The target was a pyrin domain-containing protein from Characoidei.

Target sequence: MNIYSDYYTALEELNAEELKRFQWHLVQGVLDGKPPMAKVKVEGVSLDETVTQLMQFYDDKVAVNVTMTALRRMNQNQLARQLDQVLISGNGPPSSPSVTCNP

Starting antibody Fv, numbered sequentially along each chain: VH: EVQLQQSGPELVKPGASVKMSCKASGYTFTNSFMHWVKQKPGQGLEWIGYIDPDNGYTKYNEKFKGKATLTSDKSSSTAYMELSSLTSEDSAVYYCARLPSRPYWGQGTLVTVSA VL: DIVMTQSPATLSVTPGDRVSLSCRASQSIRKLVHWYRQKSHESPRLLIKYASTLASGIPSRFSGSGSGSDFTLSINSVEPEDVGVYYCQNLYGSSYTFGSGTKLEIK

Modelled complex:
Amino acid sequence: MNIYSDYYTALEELNAEELKRFQWHLVQGVLDGKPPMAKVKVEGVSLDETVTQLMQFYDDKVAVNVTMTALRRMNQNQLARQLDQVLISGNGPPSSPSVTCNP
Amino acid sequence: EVQLQQSGPELVKPGASVKMSCKASGYTFTNSFMHWVKQKPGQGLEWIGYIDPDNGYTKYNEKFKGKATLTSDKSSSTAYMELSSLTSEDSAVYYCARLPSRPYWGQGTLVTVSA
Amino acid sequence: DIVMTQSPATLSVTPGDRVSLSCRASQSIRKLVHWYRQKSHESPRLLIKYASTLASGIPSRFSGSGSGSDFTLSINSVEPEDVGVYYCQNLYGSSYTFGSGTKLEIK
């Protein structure tokens, strides 16, 4: 499902610190060949404003890809900062980035 | 520069079908959704549905299920809408529009259904 | 489906007036609404993105406000070229319905 409500559903699970981390990734740059978002646009803003700025900056499908990639990097960065070398378990975010279902 | 160039006006008989096109340029066609909107003369805007040109997924306003069929062709950057079983209620201008994140509207296609 | 209710249906004003147009959604849509103006025989023209962001090339006399279910488009000094029909459009979820429109006329 590639609609706006999927953004809100995924991002509503973030607490305040996780939202700041997500915004940080948007500013650092997420996809090769796509510009990063300006810090002034996303730093310290609400979830609603983050989504609005994201959607205004990228084409719809690019915004989805940026969002999923940033969330993926955020989890890897969080684990790297922890002292434990624990891999992400299968009960995390939706698995596979594939948009097609193989039989 | 973004452009959505829609096909020309159609004069059709009741009961027939019509297929119109919307050719996109100036952006990556598969990176955005393509919406279709109906406007009867002197009336408001009615959302018909959208297509995701990357994978062919469609979503329709329930009112237009069975009336409208949305397709697209990645290789030509063209979206299509087919209207079936035409009646006078289908006489309208039909817009394609890139929505919602970076909106852009085509010029509209006039369909006139006349006996 | 989300219903977008616009009021008033028609608004007759004198150039220079400040006006406000209302759009109410049947449920919360956060800030996911666009505003358009449509002049006779033209495609809709985007005025306000996401409730409050002025679209490129739109004069600063236009502004938008609101969040949740109640939204307002304001024109702080109406000019003769502002005549037309104004629509709000829901962007929340997979339903992209429009309001019925507010017709702005000059007295």

All structures and binding effects here were computed, and none has been tested by experiment.

The first candidate combined heavy D to W at position 52 with light R to Y at 30 and L to D at 32. Predicted binding was sharply reduced, and no reliable pose emerged. Heavy D52 had formed a salt bridge with target K61, light R30 had paired with target E12 and D48, and light L32 had rested against target Y8 and M55. Losing both charged partners and a hydrophobic contact together was probably too much.

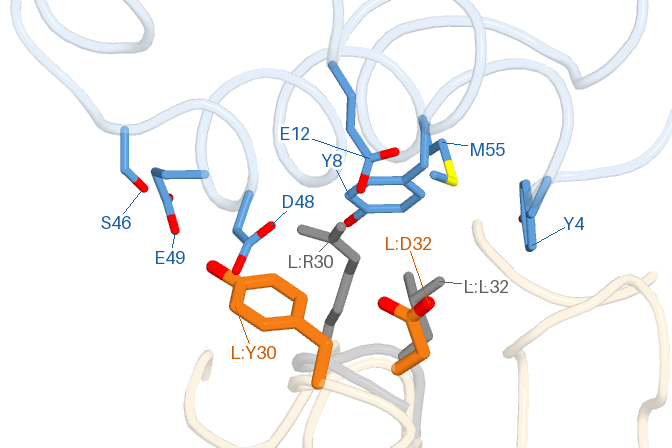
Light R to Y at 30 and L to D at 32 are overlaid on the earlier pose near target Y8, E12 and D48, with old side chains gray, new ones orange and target residues blue. Only one of the repeated predictions is pictured each time, with dashes for its possible hydrogen bonds; the description keeps to bonds found in a majority of the models.

Heavy F to Y at position 33, Y to R at 57 and L to K at 99 together underperformed badly in silico. Only heavy F33 had made substantial contact, with target D60 and K61. The two added positive charges may have been unwelcome, but without a dependable pose the cause stayed unclear.

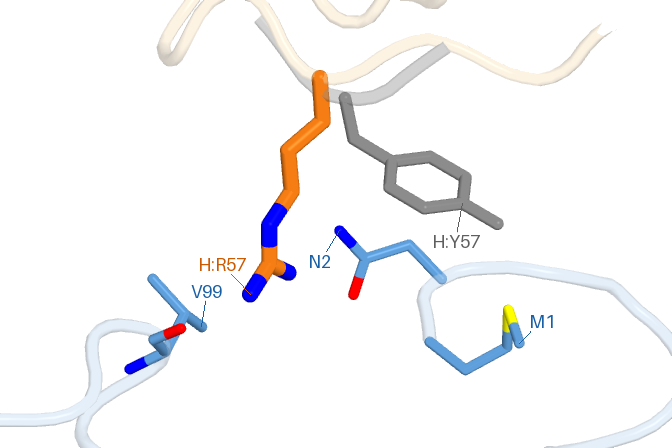
Heavy Y to R at 57 is overlaid on the earlier pose by target M1 and N2.

Pairing heavy R to H at position 98 with light L to F at 32 reduced predicted binding and left the pose uncertain. Heavy R98 had only grazed target D59. Light L32 lay against target Y8 and M55, where a ring may have been too bulky.

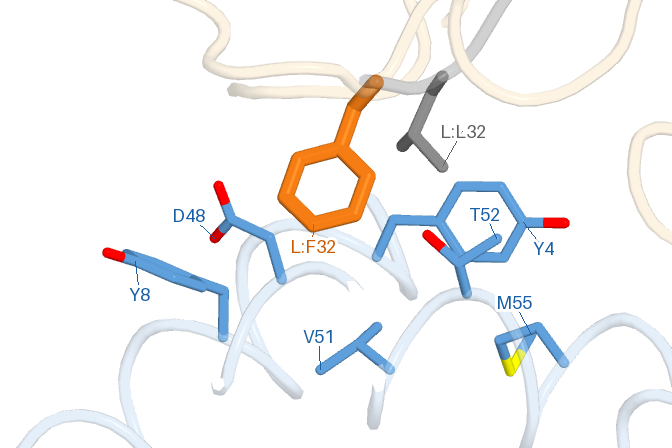
Light L to F at 32 appears with target Y4, Y8 and M55.

A candidate with heavy S to D at position 32 and S to R at 101 was far inferior by the score and could not be placed confidently. Heavy S101 had hydrogen-bonded to target Y4 and D60. Heavy S32 lay beside target D59 and D60, so an acid there was plausibly repelled.

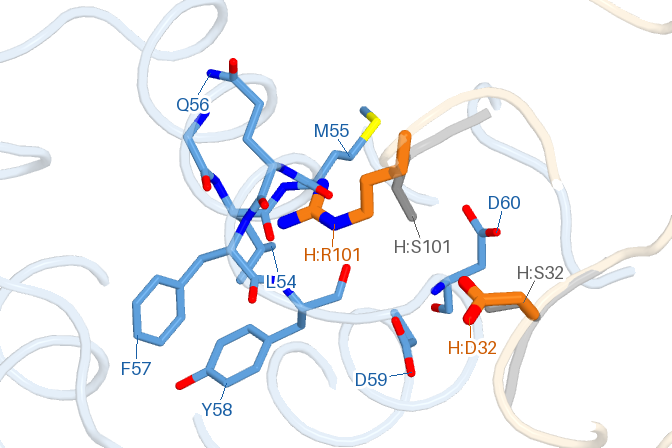
Heavy S to D at 32 and S to R at 101 are overlaid on the earlier pose near target M55 through D60.

Heavy P to S at position 100 and S to K at 101, with light S to P at 94, improved predicted binding. The pose shifted. Heavy P100 had leaned on target Y4, whereas serine hydrogen-bonded to target D59 and the D60 backbone. Heavy K101 stretched along target Q56 through D59 and bonded to the F57 backbone, while light P94 just brushed target M1. Heavy R102 lost its salt bridge to target D59, but light Y92 gained a backbone hydrogen bond to target S5. This candidate became the current lead.

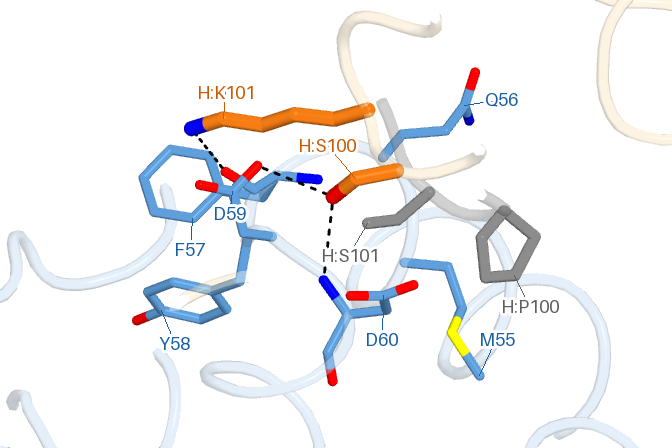
Heavy P to S at 100 and S to K at 101 appear by target M55 through D60, with the old binder overlaid on the new pose.

Predicted binding was greatly reduced by heavy D to Y at position 52, Y to K at 57 and K to S at 101. No trustworthy pose remained. The mutations removed the acid paired with target K61, a ring lying on target L87 and I88, and the long side chain along target Q56 through D59. Any of these losses could have mattered.

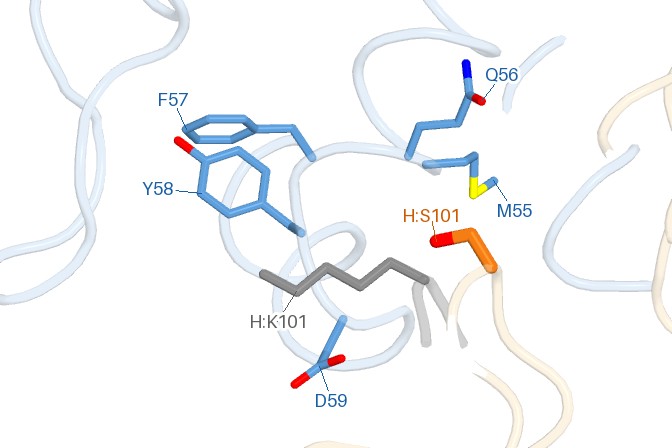
Heavy K to S at 101 is overlaid on the earlier pose by target M55 through D59.

With heavy F to D at position 33 and T to S at 58, the design underperformed in silico. Heavy F33 had covered target I3, D60 and K61. Aspartate kept the backbone hydrogen bond to target D60 but gave up that packing and brought like charges together. This was the likelier cause, since heavy 58 made no lasting contact.

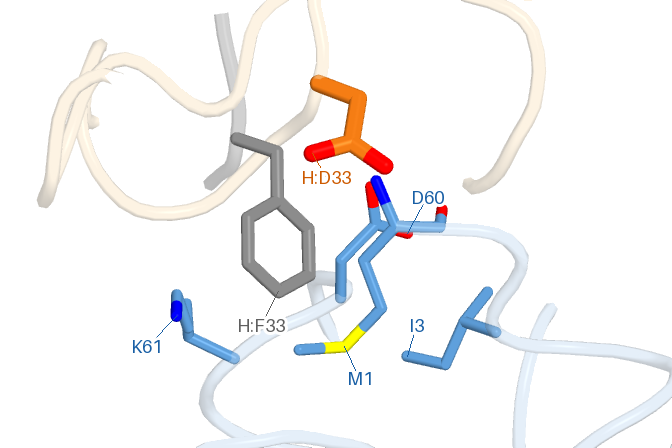
Heavy F to D at 33 appears with target I3, D60 and K61.

Another candidate carried heavy F to Y at position 33, T to E at 58, L to F at 99 and R to E at 102, and it outperformed the current lead in silico. Heavy Y33 preserved the ring's contacts with target I3, D60 and K61. Heavy F99 only skimmed target Y4, and neither glutamate engaged the target. Heavy K101 gained a backbone hydrogen bond with target M55, while heavy S100 lost its bond to target D59. The contacts singled out no cause, and all four mutations were carried forward.

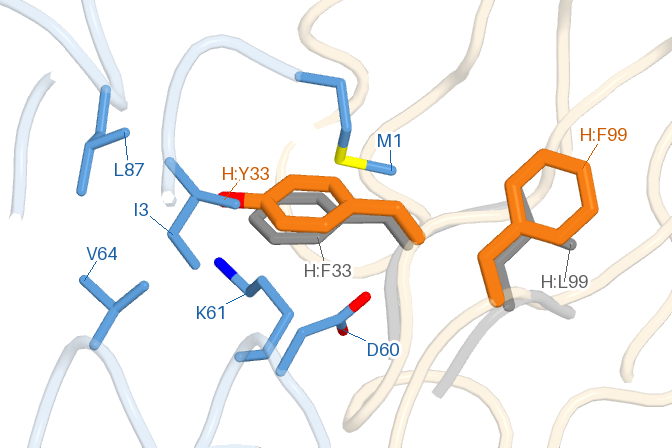
Heavy F to Y at 33 and L to F at 99 appear with target I3, D60 and K61.

Heavy H to W at position 35 and S to N at 100, plus light L to Y at 32, proved inferior by the score. Heavy W35 found no partner, though heavy N100 hydrogen-bonded to target Y4 and D60. Light Y32 traded leucine's contacts with target Y4 and Y8 for target V51, and light R30 lost its salt bridge to target E12. Again, a ring at light 32 seemed a poor fit.

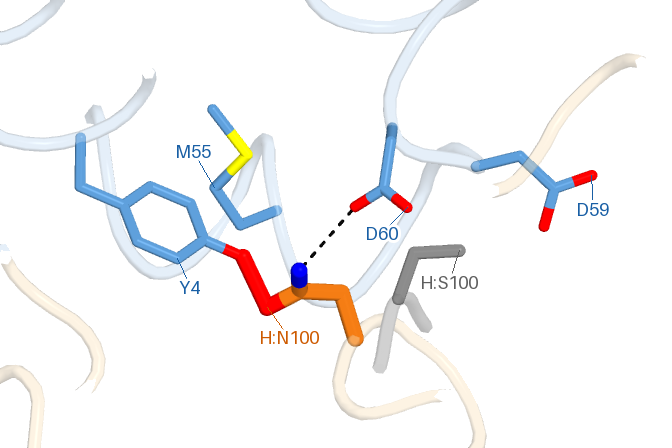
Heavy S to N at 100 appears with target Y4 and D60.

Light R to Y at position 30 and L to Q at 32 left predicted binding essentially unchanged, so the current lead stayed. Light Y30 gave up the salt bridges to target E12 and D48 but packed against target Y4 and D48. Light Q32 still touched target Y4 and added a hydrogen bond to target T52. The new contacts apparently offset the losses, so those salt bridges were replaceable.

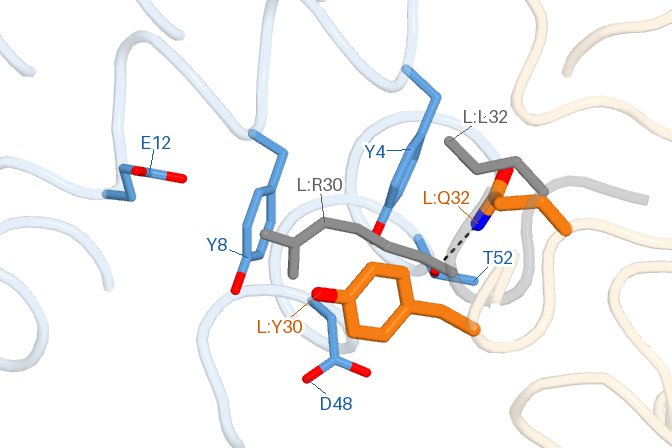
Light R to Y at 30 and L to Q at 32 appear with target Y4, E12, D48 and T52.

Changing light L to I at position 91 and Y to K at 96 reduced predicted binding. Both old residues had grazed target Y4, and light Y96 also target I3, whereas neither replacement held a contact. The pose moved, breaking the backbone hydrogen bonds from light Y92 to target S5 and heavy K101 to target M55. Even glancing contacts may have helped seat the antibody.

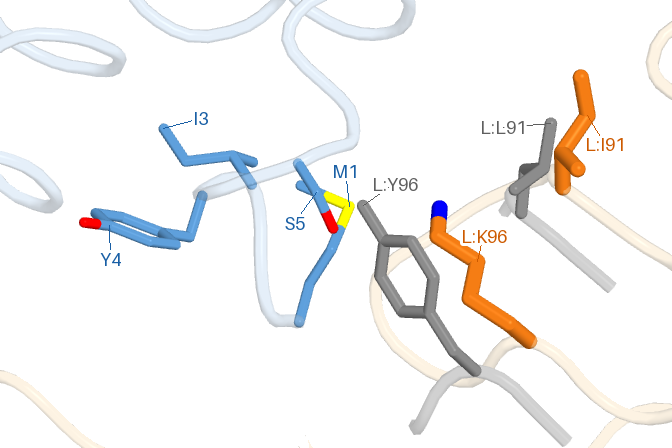
Light L to I at 91 and Y to K at 96 appear with target I3, Y4 and S5.

The candidate with heavy K to I at position 101 and light Y to V at 96 underperformed in silico. Heavy I101 kept the backbone bond to target M55 but touched target Q56 instead of F57, and heavy S100 lost its bond to the target D60 backbone. Light V96 no longer reached target I3 or Y4. Either shortened side chain could have been responsible.

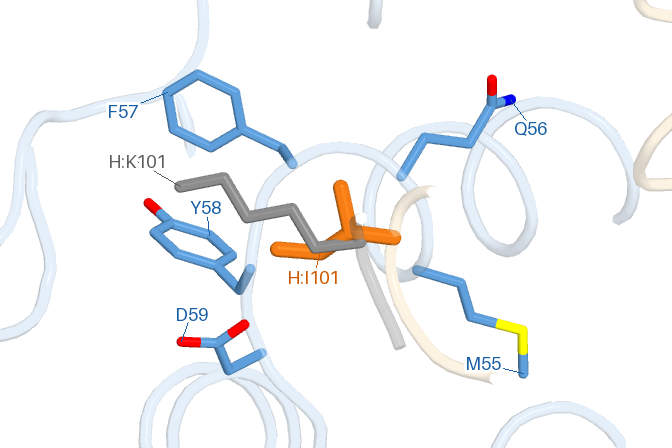
Heavy K to I at 101 appears with target M55 through D59.

Heavy S to D at position 32, Y to I at 33 and S to N at 100, with light K to R at 49, were inferior by the score. Heavy D32 pressed against target D59 and D60, again suggesting repulsion, and heavy I33 lost the ring's contact with target K61. Heavy N100 bonded to target D60 and the M55 backbone, but heavy K101 lost its own bond to target M55. Light R49 lay on target Q56 as lysine had.

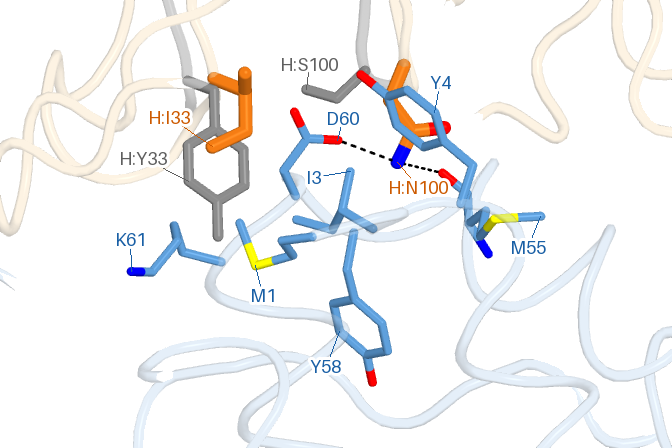
Heavy Y to I at 33 and S to N at 100 appear with target M55, D60 and K61.

Combining heavy D to N at position 54 with light Y to D at 50 strongly reduced predicted binding. Heavy 54 lost only a marginal contact with target K61, although its charge may have counted. Light Y50 had covered target T52, M55 and Q56, while aspartate bonded to Q56 but let go of M55. A small charged group probably suited this partly greasy patch poorly.

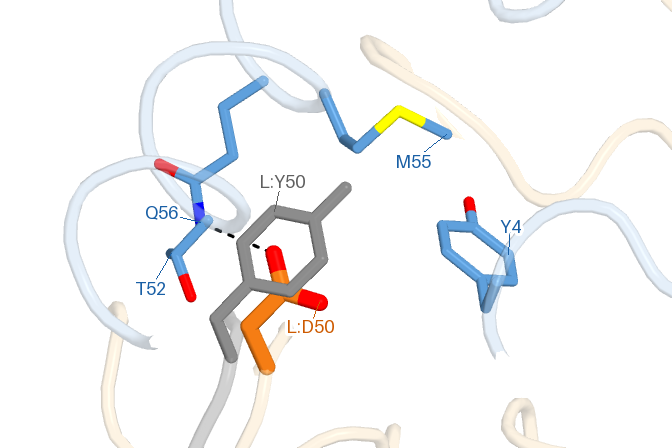
Light Y to D at 50 appears with target T52, M55 and Q56.

Heavy F to E at position 99 and K to L at 101 underperformed by a wide margin in silico, yielding no credible pose. Heavy F99 had skimmed target Y4, and heavy K101 had lain along target F57 through D59. Swapping a base for leucine and adding an acid may both have been costly near target D59 and D60.

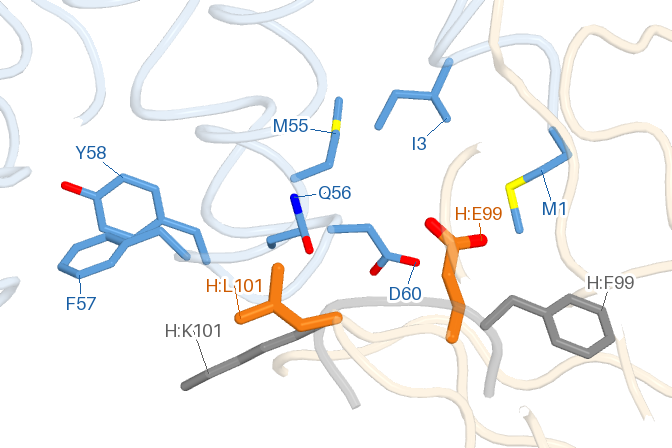
Heavy F to E at 99 and K to L at 101 are overlaid on the earlier pose near target I3, F57 and D60.

Light K to L at position 31 and Y to F at 50 were superior by the score. Light K31 had held no steady contact, whereas leucine packed against target D48, E49 and T52, presumably on their nonpolar parts. Light F50 kept tyrosine's contacts with target T52, M55 and Q56, suggesting the hydroxyl was dispensable. Heavy N55 and Y57 gained hydrogen bonds to the backbone of target I88 and M1, respectively, although heavy S100 lost its bond to the target D60 backbone. This became the current lead.

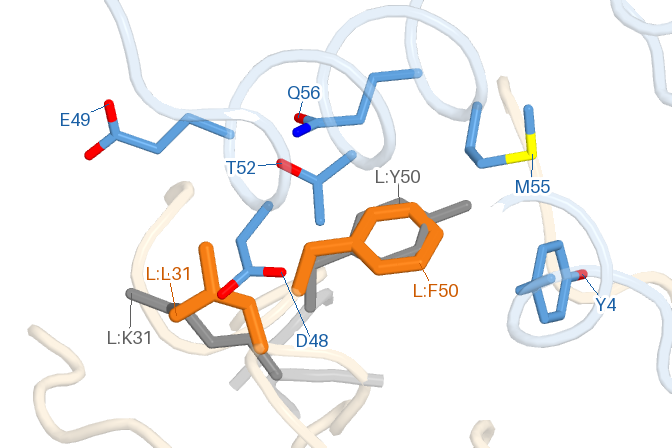
Light K to L at 31 and Y to F at 50 appear with target D48, E49, T52, M55 and Q56.

With heavy D to L at position 52, light G to I at 93 and light Y to T at 96, predicted binding was heavily reduced. Heavy L52 abandoned the salt bridge to target K61, and light T96 lost tyrosine's packing and backbone hydrogen bond with target I3. Light I93, like glycine, merely brushed target N2. The two lost anchors were the probable cause.

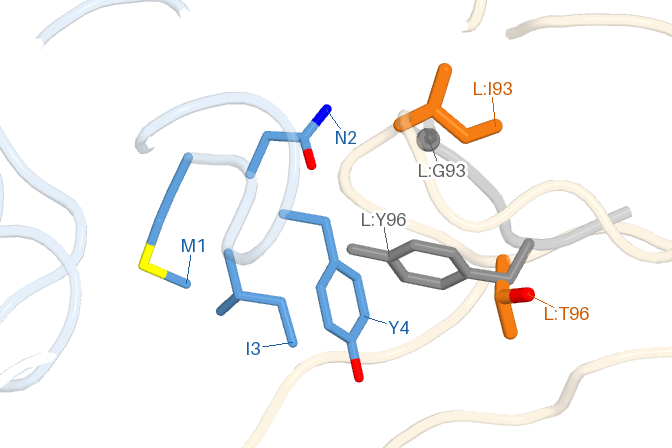
Light G to I at 93 and Y to T at 96 appear with target N2, I3 and Y4.

The best design overall was the lead that gained light L31 and F50. It also carried heavy Y33, E58, F99, S100, K101 and E102 and light P94, and it far outperformed the start in silico, with a confidently modeled interface.

Final sequence: VH: EVQLQQSGPELVKPGASVKMSCKASGYTFTNSYMHWVKQKPGQGLEWIGYIDPDNGYEKYNEKFKGKATLTSDKSSSTAYMELSSLTSEDSAVYYCARFSKEPYWGQGTLVTVSA VL: DIVMTQSPATLSVTPGDRVSLSCRASQSIRLLVHWYRQKSHESPRLLIKFASTLASGIPSRFSGSGSGSDFTLSINSVEPEDVGVYYCQNLYGPSYTFGSGTKLEIK

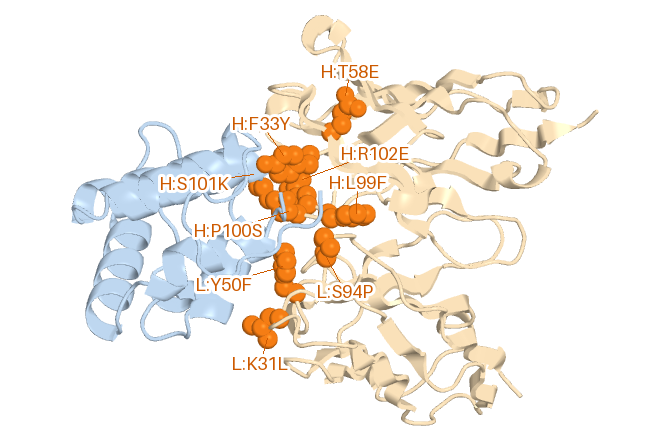
The final complex shows the target in pale blue, the binder in pale orange and the mutated side chains as orange spheres.

Because mutations always came in groups, individual preferences remained inferences. Around target D59, D60 and K61, the predictions favored an acid at heavy 52 to pair with K61, an aromatic ring at heavy 33, a small hydrogen-bonding serine at heavy 100 and a lysine at heavy 101 lying along target Q56 through D59. On the target helix spanning D48 to Q56, they favored leucine at light 31 and a ring at light 50. Near the target's N-terminus, they favored tyrosines at heavy 57 and light 96, and a nonaromatic, uncharged residue at light 32. Arginine at light 30 complemented target E12 and D48 but was replaceable.

The predictions argued against acids at heavy 32 or 33, beside the target's own acids, and against charge at heavy 99 or aspartate at light 50. Every candidate that replaced heavy D52, heavy K101 or light Y96 underperformed in silico.